Mutations in a nanobody against a VOC family protein

The target is a VOC family protein: MGERTSYTPGTFCWVDLVSADQGAAKRFYTSLFGWDYEDLPLGERTFYSVAQVDAQPVAAIVPLPDPSVPPHWNCYVSVEDANAAAARAHELGATVVLPAGDVGDSGRLAVIQDPQGALLSVWQPGEHFGAALVNGPGLLSWNDLLSPDVEASAAFYRELFAWTIEEIPEAQGQYWSIANDGNLNGGLMPMPPGGHPAWNLYFGVEDAEAAITRAAELGAETLMGPTPVPSGRFAVLRDPENAVFSVVDGQFDP

The starting nanobody, numbered sequentially along its chain, is: QVQLQESGGGLVQPGGSLRLSCAASGFTLSRYIMRWYRQAPGEEREFVAFILWGGPVYNYADSVKGRFTISRDNGKNTLYLQMNSLKPEDTAVYFCVASVTRETQSWGQGTQVTVSS

Backbone model:
Amino acid sequence: MGERTSYTPGTFCWVDLVSADQGAAKRFYTSLFGWDYEDLPLGERTFYSVAQVDAQPVAAIVPLPDPSVPPHWNCYVSVEDANAAAARAHELGATVVLPAGDVGDSGRLAVIQDPQGALLSVWQPGEHFGAALVNGPGLLSWNDLLSPDVEASAAFYRELFAWTIEEIPEAQGQYWSIANDGNLNGGLMPMPPGGHPAWNLYFGVEDAEAAITRAAELGAETLMGPTPVPSGRFAVLRDPENAVFSVVDGQFDP
Amino acid sequence: QVQLQESGGGLVQPGGSLRLSCAASGFTLSRYIMRWYRQAPGEEREFVAFILWGGPVYNYADSVKGRFTISRDNGKNTLYLQMNSLKPEDTAVYFCVASVTRETQSWGQGTQVTVSS
């Protein structure tokens, strides 16, 4: 489990879920991850529910902005200037889904859809820098891009964030590493048949099989796994509102 | 500064087992690509296995699949290679490697494994 007090620009820093039934979503993720919540007002009857572990912010759950938007998890990358990042993304062929704007004193947000179709949020920190705890049970632990055109996605993100993106030769066309300022920052892989372009996030759990069983009892569906890996097991899940997320058990780094 | 030190090599008969260790210092094992390579006399070094947390992809060389297992212990900041059903063809110096990019590789000194009747 790792503590964070800031994020270098270009580093994944936060995740949140847009949910049609926020109360049910909060109960579901509490059962899996043991989250507590602090509700921050967004409007008269709407809240941004900040998930907490040890009273530290780790993720959030928020109502859908529009009933036509399907529930989904959003991944956030820290940037120095949200307006500049959105403008640069547009120049590089992305669609700006949400123009850069203030989120109170917390920071500035823009949302893009990359040229291959994956949504990504860029975050200019104010008082809120991102997740204070990572890499453990109930905590964000990794981000992978699923892309229909790995080389085109790599070219876009190299230009947007100055990431170093390299094929791992031993993975034989199945995985590319992403480094930001000399530190690993996620991965990039070909989209599986029948999949969708997306940034896929991984939450830590103590036991992937137990998490799968518990999630199924609560109305979730397992899309893949549990699949053994050298460090543990992982699984891909769909929550009761069809939002996709992954879990991983085993040993966690700080 | 990243430093890696391999140990656990030695002489073993065919069909035997060894466990190699790679103690890491100067870094936390978070999000490094960790690899084992081996090099037999007069040959080029050969990939054996790698581990990357957070990715769906990890691999073993075909020659060692089912016999070798890569693992790590975060409490000891140590990478392992469990080698079972050893063959004379596994005779080599074994190296552990830590990297983030191709340009940032750190190599250990190596440990000799000899499989001989």
């Amino acid at each position: 489990m790792g503590e964070r007090t800031s994020y270098t620009p270009g580093t994944f820093c936060w995740v949140d879920l847009v949910s049609a039934d926020q109360g049910a979503a909060k109960r579901f993720y509490t059962s899996l991850f043991g989250w507590d919540y602090e509700d921050l007002p967004l409007g008269e009857r709407t809240f941004y529910s900040v998930a907490q572990v040890d009273a530290q912010p780790v993720a959030a759950i928020v109502p859908l902005p529009d009933p036509s938007v399907p529930p989904h998890w959003n991944c956030y990358v820290s940037v120095e200037d949200a307006n500049a990042a959105a403008a640069r993304a547009h120049e590089l062929g992305a669609t700006v889904v949400l123009p850069a704007g203030d989120v109170g004193d917390s920071g500035r947000l823009a949302v893009i859809q990359d040229p291959q179709g994956a949504l990504l949020s860029v975050w200019q920190p104010g008082e809120h820098f991102g997740a204070a705890l990572v890499n453990g049970p109930g905590l964000l632990s990794w981000n992978d891009l699923l892309s229909p055109d790995v080389e085109a996605s790599a070219a876009f993100y190299r230009e947007l964030f100055a990431w170093t993106i390299e094929e791992i030769p031993e993975a034989q066309g199945q995985y590319w590493s992403i480094a930001n300022d000399g530190n690993l920052n996620g991965g990039l892989m070909p989209m599986p048949p029948g999949g969708h372009p997306a940034w896929n996030l991984y939450f830590g759990v103590e036991d992937a099989e137990a998490a799968i069983t518990r999630a199924a009892e609560l109305g979730a569906e397992t899309l893949m796994g549990p699949t053994p890996v050298p460090s543990g097991r992982f699984a891909v899940l769909r929550d009761p509102e069809n939002a996709v997320f992954s879990v991983v058990d085993g040993q966690f780094d700080p | 500064q990243v430093q890696l030190q391999e140990s656990g090599g030695g002489l073993v008969q065919p069909g035997g087992s060894l466990r190699l260790s790679c103690a890491a210092s100067g870094f936390t094992l978070s999000r490094y690509i960790m690899r084992w390579y081996r090099q037999a006399p007069g040959e080029e070094r050969e990939f054996v296995a790698f581990i990357l947390w957070g990715g769906p992809v990890y691999n073993y060389a075909d020659s060692v699949k089912g016999r070798f297992t890569i693992s790590r212990d975060n409490g000891k900041n140590t990478l392992y290679l469990q080698m079972n059903s050893l063959k004379p063809e596994d005779t080599a110096v074994y190296f552990c490697v830590a990297s983030v990019t191709r340009e940032t590789q750190s190599w250990g000194q190596g440990t000799q494994v000899t499989v001989s009747s």

All structures and effects described here come from a prediction model rather than measurement, and real binding may differ.

According to the prediction, mutating the binder's Gly54 to Ile, Val57 to Ile and Tyr58 to Phe makes it worse at holding the target. In the starting CDR2, Gly54 has no steady partner, Val57 rests against target Tyr175, and Tyr58 lies on target Val229 and Pro230 while hydrogen bonding to the Pro228 backbone. Phe cannot make that bond, but the variant has no reliable pose and the cause is unresolved.

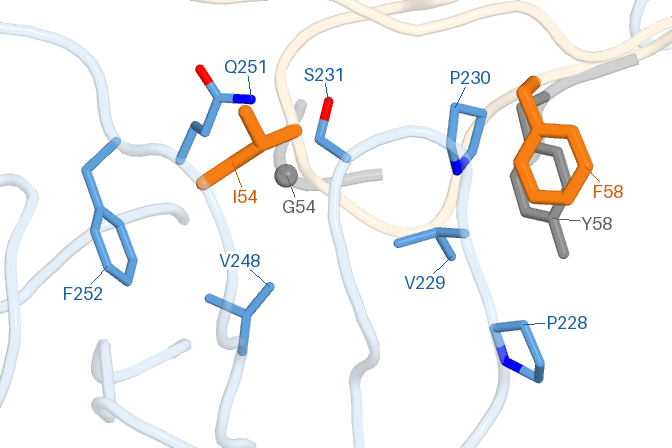
Tyr58 to Phe and Gly54 to Ile near target Pro228, Val229, Pro230 and Ser231, with old side chains gray, new ones orange and target residues blue. Dashes in these pictures mark polar contacts in a single prediction; the description keeps to bonds found in a majority of the models.

The next design changes Asn59 to Thr in CDR2, which appears in the model to impair binding. Asn59 hydrogen bonds to the backbone of target Glu170. The shorter, branched Thr may not reach it, though the new pose is too uncertain to tell.

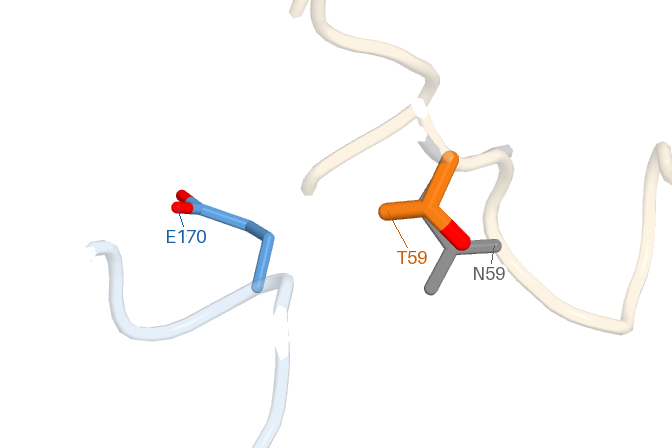
Asn59 to Thr beside target Glu170.

Relative to the parent, still the starting design, Trp53 to Tyr reduces predicted binding. This CDR2 Trp lies against target Ser141, Trp142 and Val248. Tyr may fit that spot less well, but the model cannot place the variant with confidence.

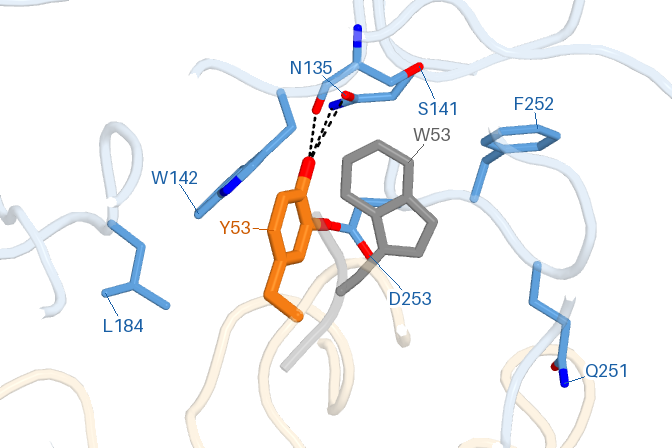
Trp53 to Tyr near target Ser141 and Trp142.

With Pro56 to His, binding rises sharply, per the model. Pro56 in CDR2 touches target Phe234, and His keeps that contact while adding a hydrogen bond to target Asp144. Giving this carboxylate a partner plausibly explains the gain in this loop. The design becomes the parent.

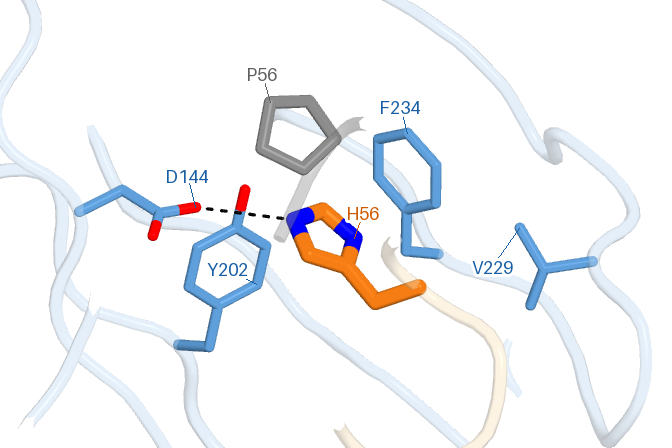
Pro56 to His near target Asp144 and Phe234, with the old binder laid onto the new pose.

When it comes to Ile33 to Val, Gly54 to Val and Arg102 to Tyr, predicted binding gets much worse. In CDR1, Ile33 sits against target Ile168, which the shorter Val only grazes. Val54 keeps a backbone hydrogen bond to target Ser231 and adds contact with Val248. In CDR3, Tyr102 keeps the backbone bond to target Glu166 but leans on Pro169 instead, removing a positive charge beside the acid. Looser packing and the lost charge could both contribute.

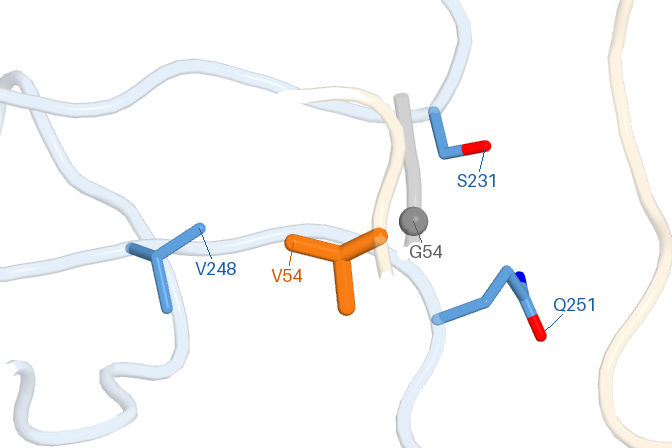
Gly54 to Val near target Ser231, Val248 and Gln251.

The prediction has Phe50 to Asp, Tyr58 to Pro and Thr101 to Leu making the binder far worse at holding the target. No dependable pose emerges. In the parent, Phe50 in CDR2 covers target Ile168, Glu170 and Ala171, Tyr58 covers Val229 and Pro230, and Thr101 in CDR3 meets Thr164. The mutations remove both aromatic rings and would put an acid beside Glu170, either of which could be costly.

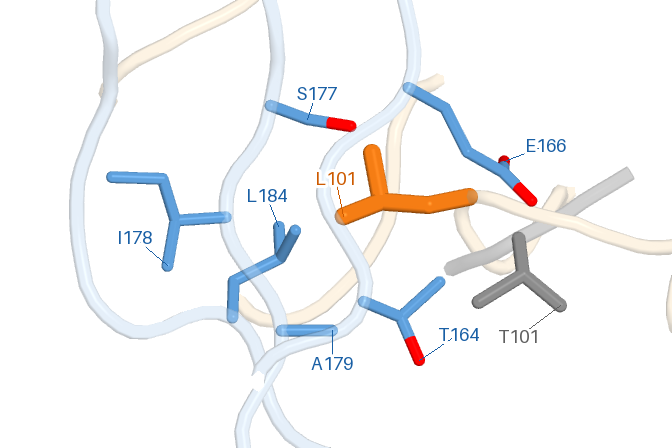
Thr101 to Leu near target Thr164 and Glu166, with the variant laid onto the parent's pose.

Modeled next are Ile33 to Leu, Val57 to Arg and Thr101 to Val, which appear to impair binding severely. The parent's residues touch target Ile168, Tyr175 and Thr164, respectively. Arg brings a long, charged chain to a small nonpolar contact, Leu shifts a branch point, and Val lacks Thr's hydroxyl. Without a trustworthy pose, none can be singled out.

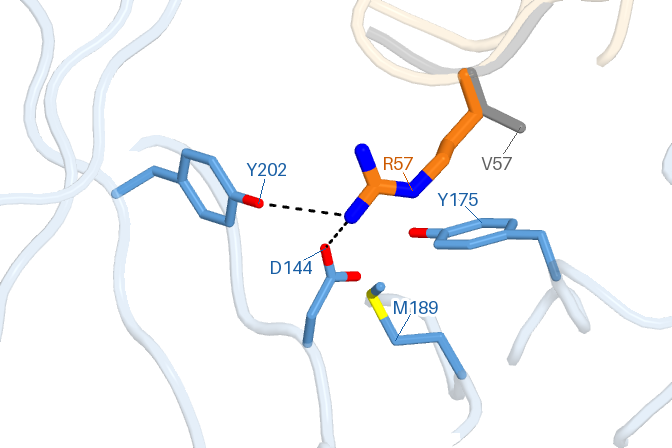
Val57 to Arg near target Tyr175 and Asp144.

Against the parent, Arg35 to Met, Gly55 to Leu and Thr101 to Arg greatly reduce predicted binding. Arg35 in CDR1 forms a salt bridge with target Glu170 that neutral Met cannot replace. Gly55 only brushes target Val229, Pro230 and Ser231, and Leu may be too large there, as may Arg beside target Thr164. These are inferences from the parent, since the variant's placement is uncertain.

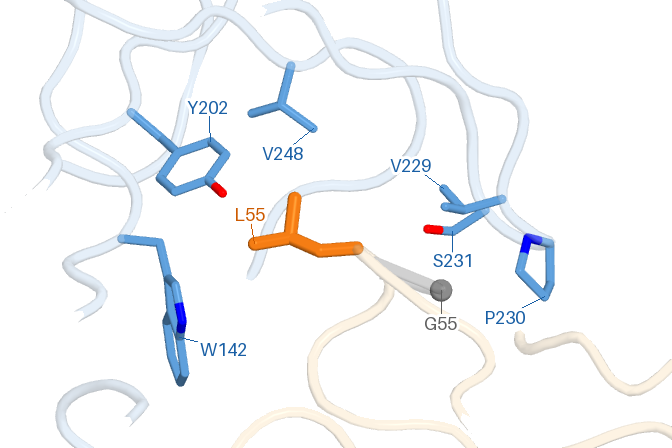
Gly55 to Leu near target Val229, Pro230 and Ser231.

With Gly54 to Pro, Gly55 to Ala and His56 to Pro, modeled binding rises. The hydrogen bonds from position 54 to target Ser231 and from His56 to Asp144 disappear. In exchange, Pro54 settles against target Ser141 and Trp142, Ala55 against Trp142 and Tyr175, and Pro56 against Tyr202, Val229 and Phe234. The binder's Trp53 leaves Ser141 and Trp142 and now meets Val229. A stiffer CDR2 with compact nonpolar side chains seems to fit this aromatic patch well enough to outweigh the lost bonds. All three mutations carry forward in the new parent.

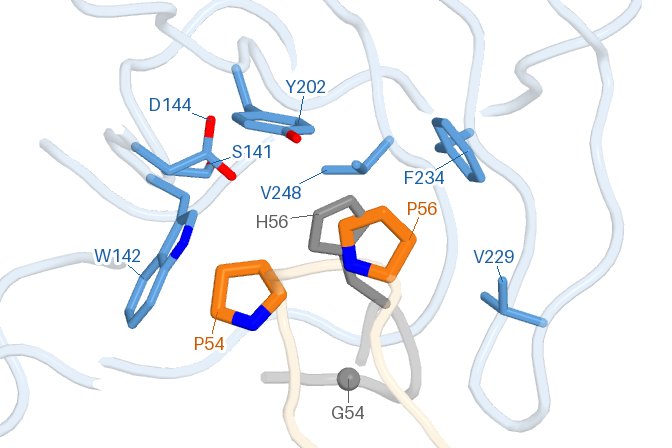
His56 to Pro and Gly54 to Pro near target Ser141, Trp142, Asp144, Tyr202 and Phe234.

As for Arg31 to Met, Ile33 to Thr and Arg102 to Asp, predicted binding gets far worse. Arg31 in CDR1 hydrogen bonds to the backbone of target Pro254, although it sits near the like charge of Arg4. Met only skims target Asn183 and Leu184, and Thr33 loses contact with Ile168. Asp102 keeps its backbone bond to target Glu166 but sets one negative charge against another. Each change could account for part of the loss.

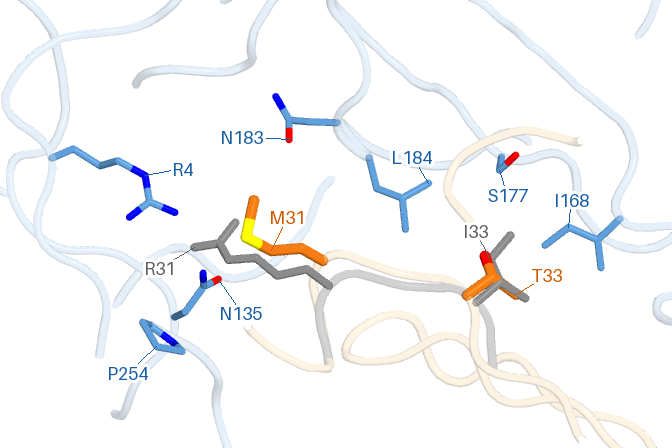
Arg31 to Met and Ile33 to Thr near target Ile168, Asn183, Leu184 and Pro254.

According to the model, Leu29 to Ser, Trp53 to Asn and Tyr58 to Phe make the binder better at holding the target. Leu29 in CDR1 has no steady partner, whereas Ser hydrogen bonds to target Asn183. Asn53 gives up Trp's broad packing, keeps a hydrogen bond to the target's Gln251 backbone and adds one to Ser231. Phe58 covers target Val229 and Pro230 just as Tyr does. The binder's Arg31 also trades Pro254 and the nearby Arg4 for hydrogen bonds to target Asn135 and the Ser141 backbone, plus contact with Trp142. The new polar pairings may drive the gain, though no mutation is isolated. This design becomes the parent.

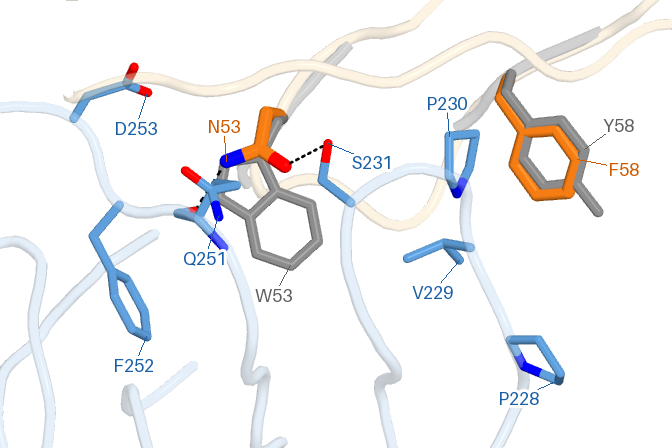
Trp53 to Asn and Tyr58 to Phe near target Val229, Pro230, Ser231 and Gln251.

The design with Ile33 to Val, Arg35 to Ser and Leu52 to Ile appears, as modeled, to impair binding heavily. Val33 again hardly reaches target Ile168, and Ser35 loses the salt bridge to Glu170. In CDR2, Ile52 keeps Leu's contact with target Trp142 and adds Ile168 and Tyr175. That evidently does not compensate, perhaps because the binder's Arg31 also loses a salt bridge to target Asp253 and Asn53 its bond to Ser231.

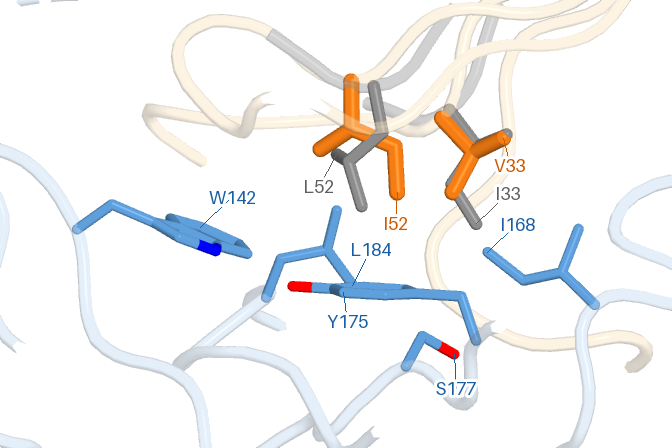
Leu52 to Ile and Ile33 to Val near target Trp142, Ile168 and Tyr175.

Compared with the parent, Tyr32 to Trp, Phe50 to Asp and Phe58 to Val reduce predicted binding by a wide margin. Tyr32 in CDR1 makes only glancing contact with target Leu184. The other mutations strip the rings from target Ile168 and Pro230 and again bring an acid toward Glu170. These are plausible causes, but there is no reliable pose to confirm them.

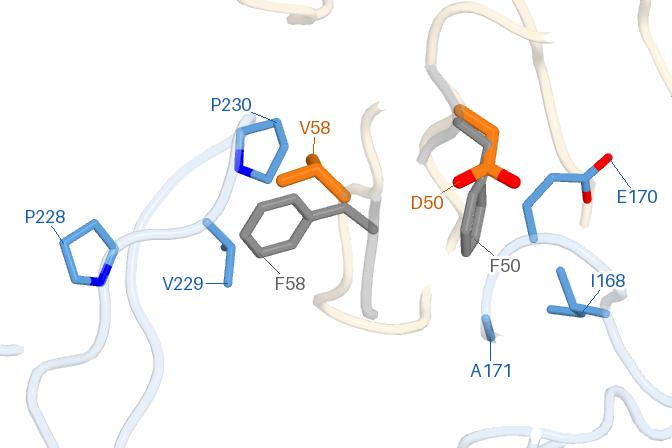
Phe50 to Asp and Phe58 to Val near target Ile168, Glu170 and Pro230, with the variant laid onto the parent's pose.

With Arg102 to Lys, binding holds about steady, per the model. Lys keeps the backbone hydrogen bond and packing with target Glu166, but loses Arg's bond to the Glu167 backbone. That bond seems dispensable when a long, positive side chain remains. The parent keeps Arg.

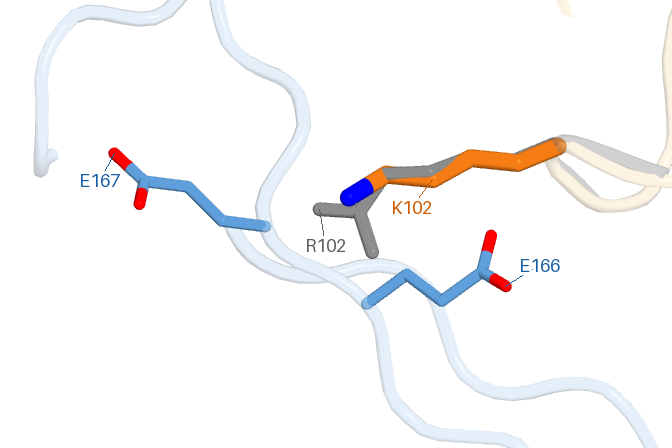
Arg102 to Lys beside target Glu166 and Glu167.

When it comes to Arg31 to Leu, Ile33 to Thr and Thr101 to Val, predicted binding gets much worse. Leu cannot reproduce Arg31's hydrogen bonds to target Asn135 and Ser141 or its salt bridge to Asp253. Thr33 offers target Ile168 less nonpolar surface, and Val101 removes a hydroxyl beside Thr164. The variant's pose is uncertain, so their shares of the loss are unknown.

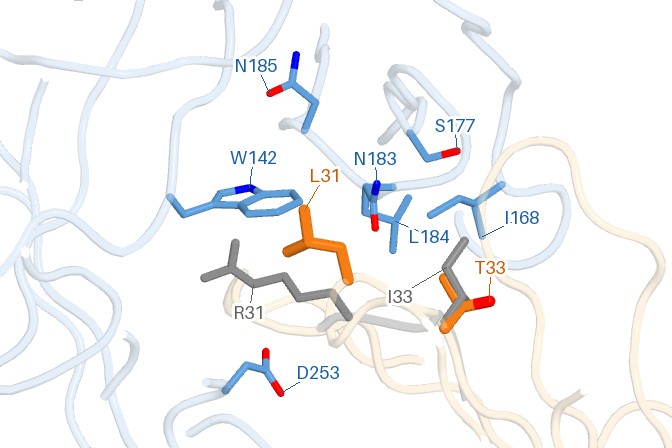
Arg31 to Leu and Ile33 to Thr near target Trp142, Ile168 and Asp253, with the variant laid onto the parent's pose.

The best design overall differs from the start by Leu29 to Ser, Trp53 to Asn, Gly54 to Pro, Gly55 to Ala and Tyr58 to Phe. It has a confidently modeled interface and far better predicted binding.

Its sequence is: QVQLQESGGGLVQPGGSLRLSCAASGFTSSRYIMRWYRQAPGEEREFVAFILNPAPVFNYADSVKGRFTISRDNGKNTLYLQMNSLKPEDTAVYFCVASVTRETQSWGQGTQVTVSS

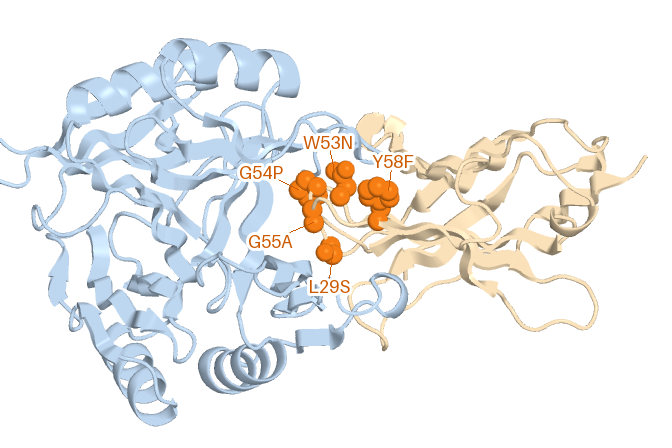
The whole final complex, with the target pale blue, the binder pale orange and side chains that differ from the start as orange spheres.

The predictions favor a compact CDR2 against the target's aromatic patch, with binder Pro54, Ala55 and Pro56 covering Trp142, Tyr175, Tyr202 and Phe234. His56, bonded to target Asp144, is favored in the loop that retains its glycines. Around these, the model prefers aromatic rings at binder positions 50 and 58, Ile33 against target Ile168, and small hydrogen-bonding side chains at 29, 53 and 59.

The target's acids favor positive partners: binder Arg35 for Glu170, Arg31 and framework Arg72 for Asp253, and Arg or Lys at 102 for Glu166. The predictions argue against acids at binder positions 50 and 102, bulky residues at 54, 55 and 57, and replacing Arg31, Ile33, Arg35 or Thr101. Most of this rests on combined mutations, while the evidence against Thr59, and against Tyr53 in the starting loop, comes from single changes.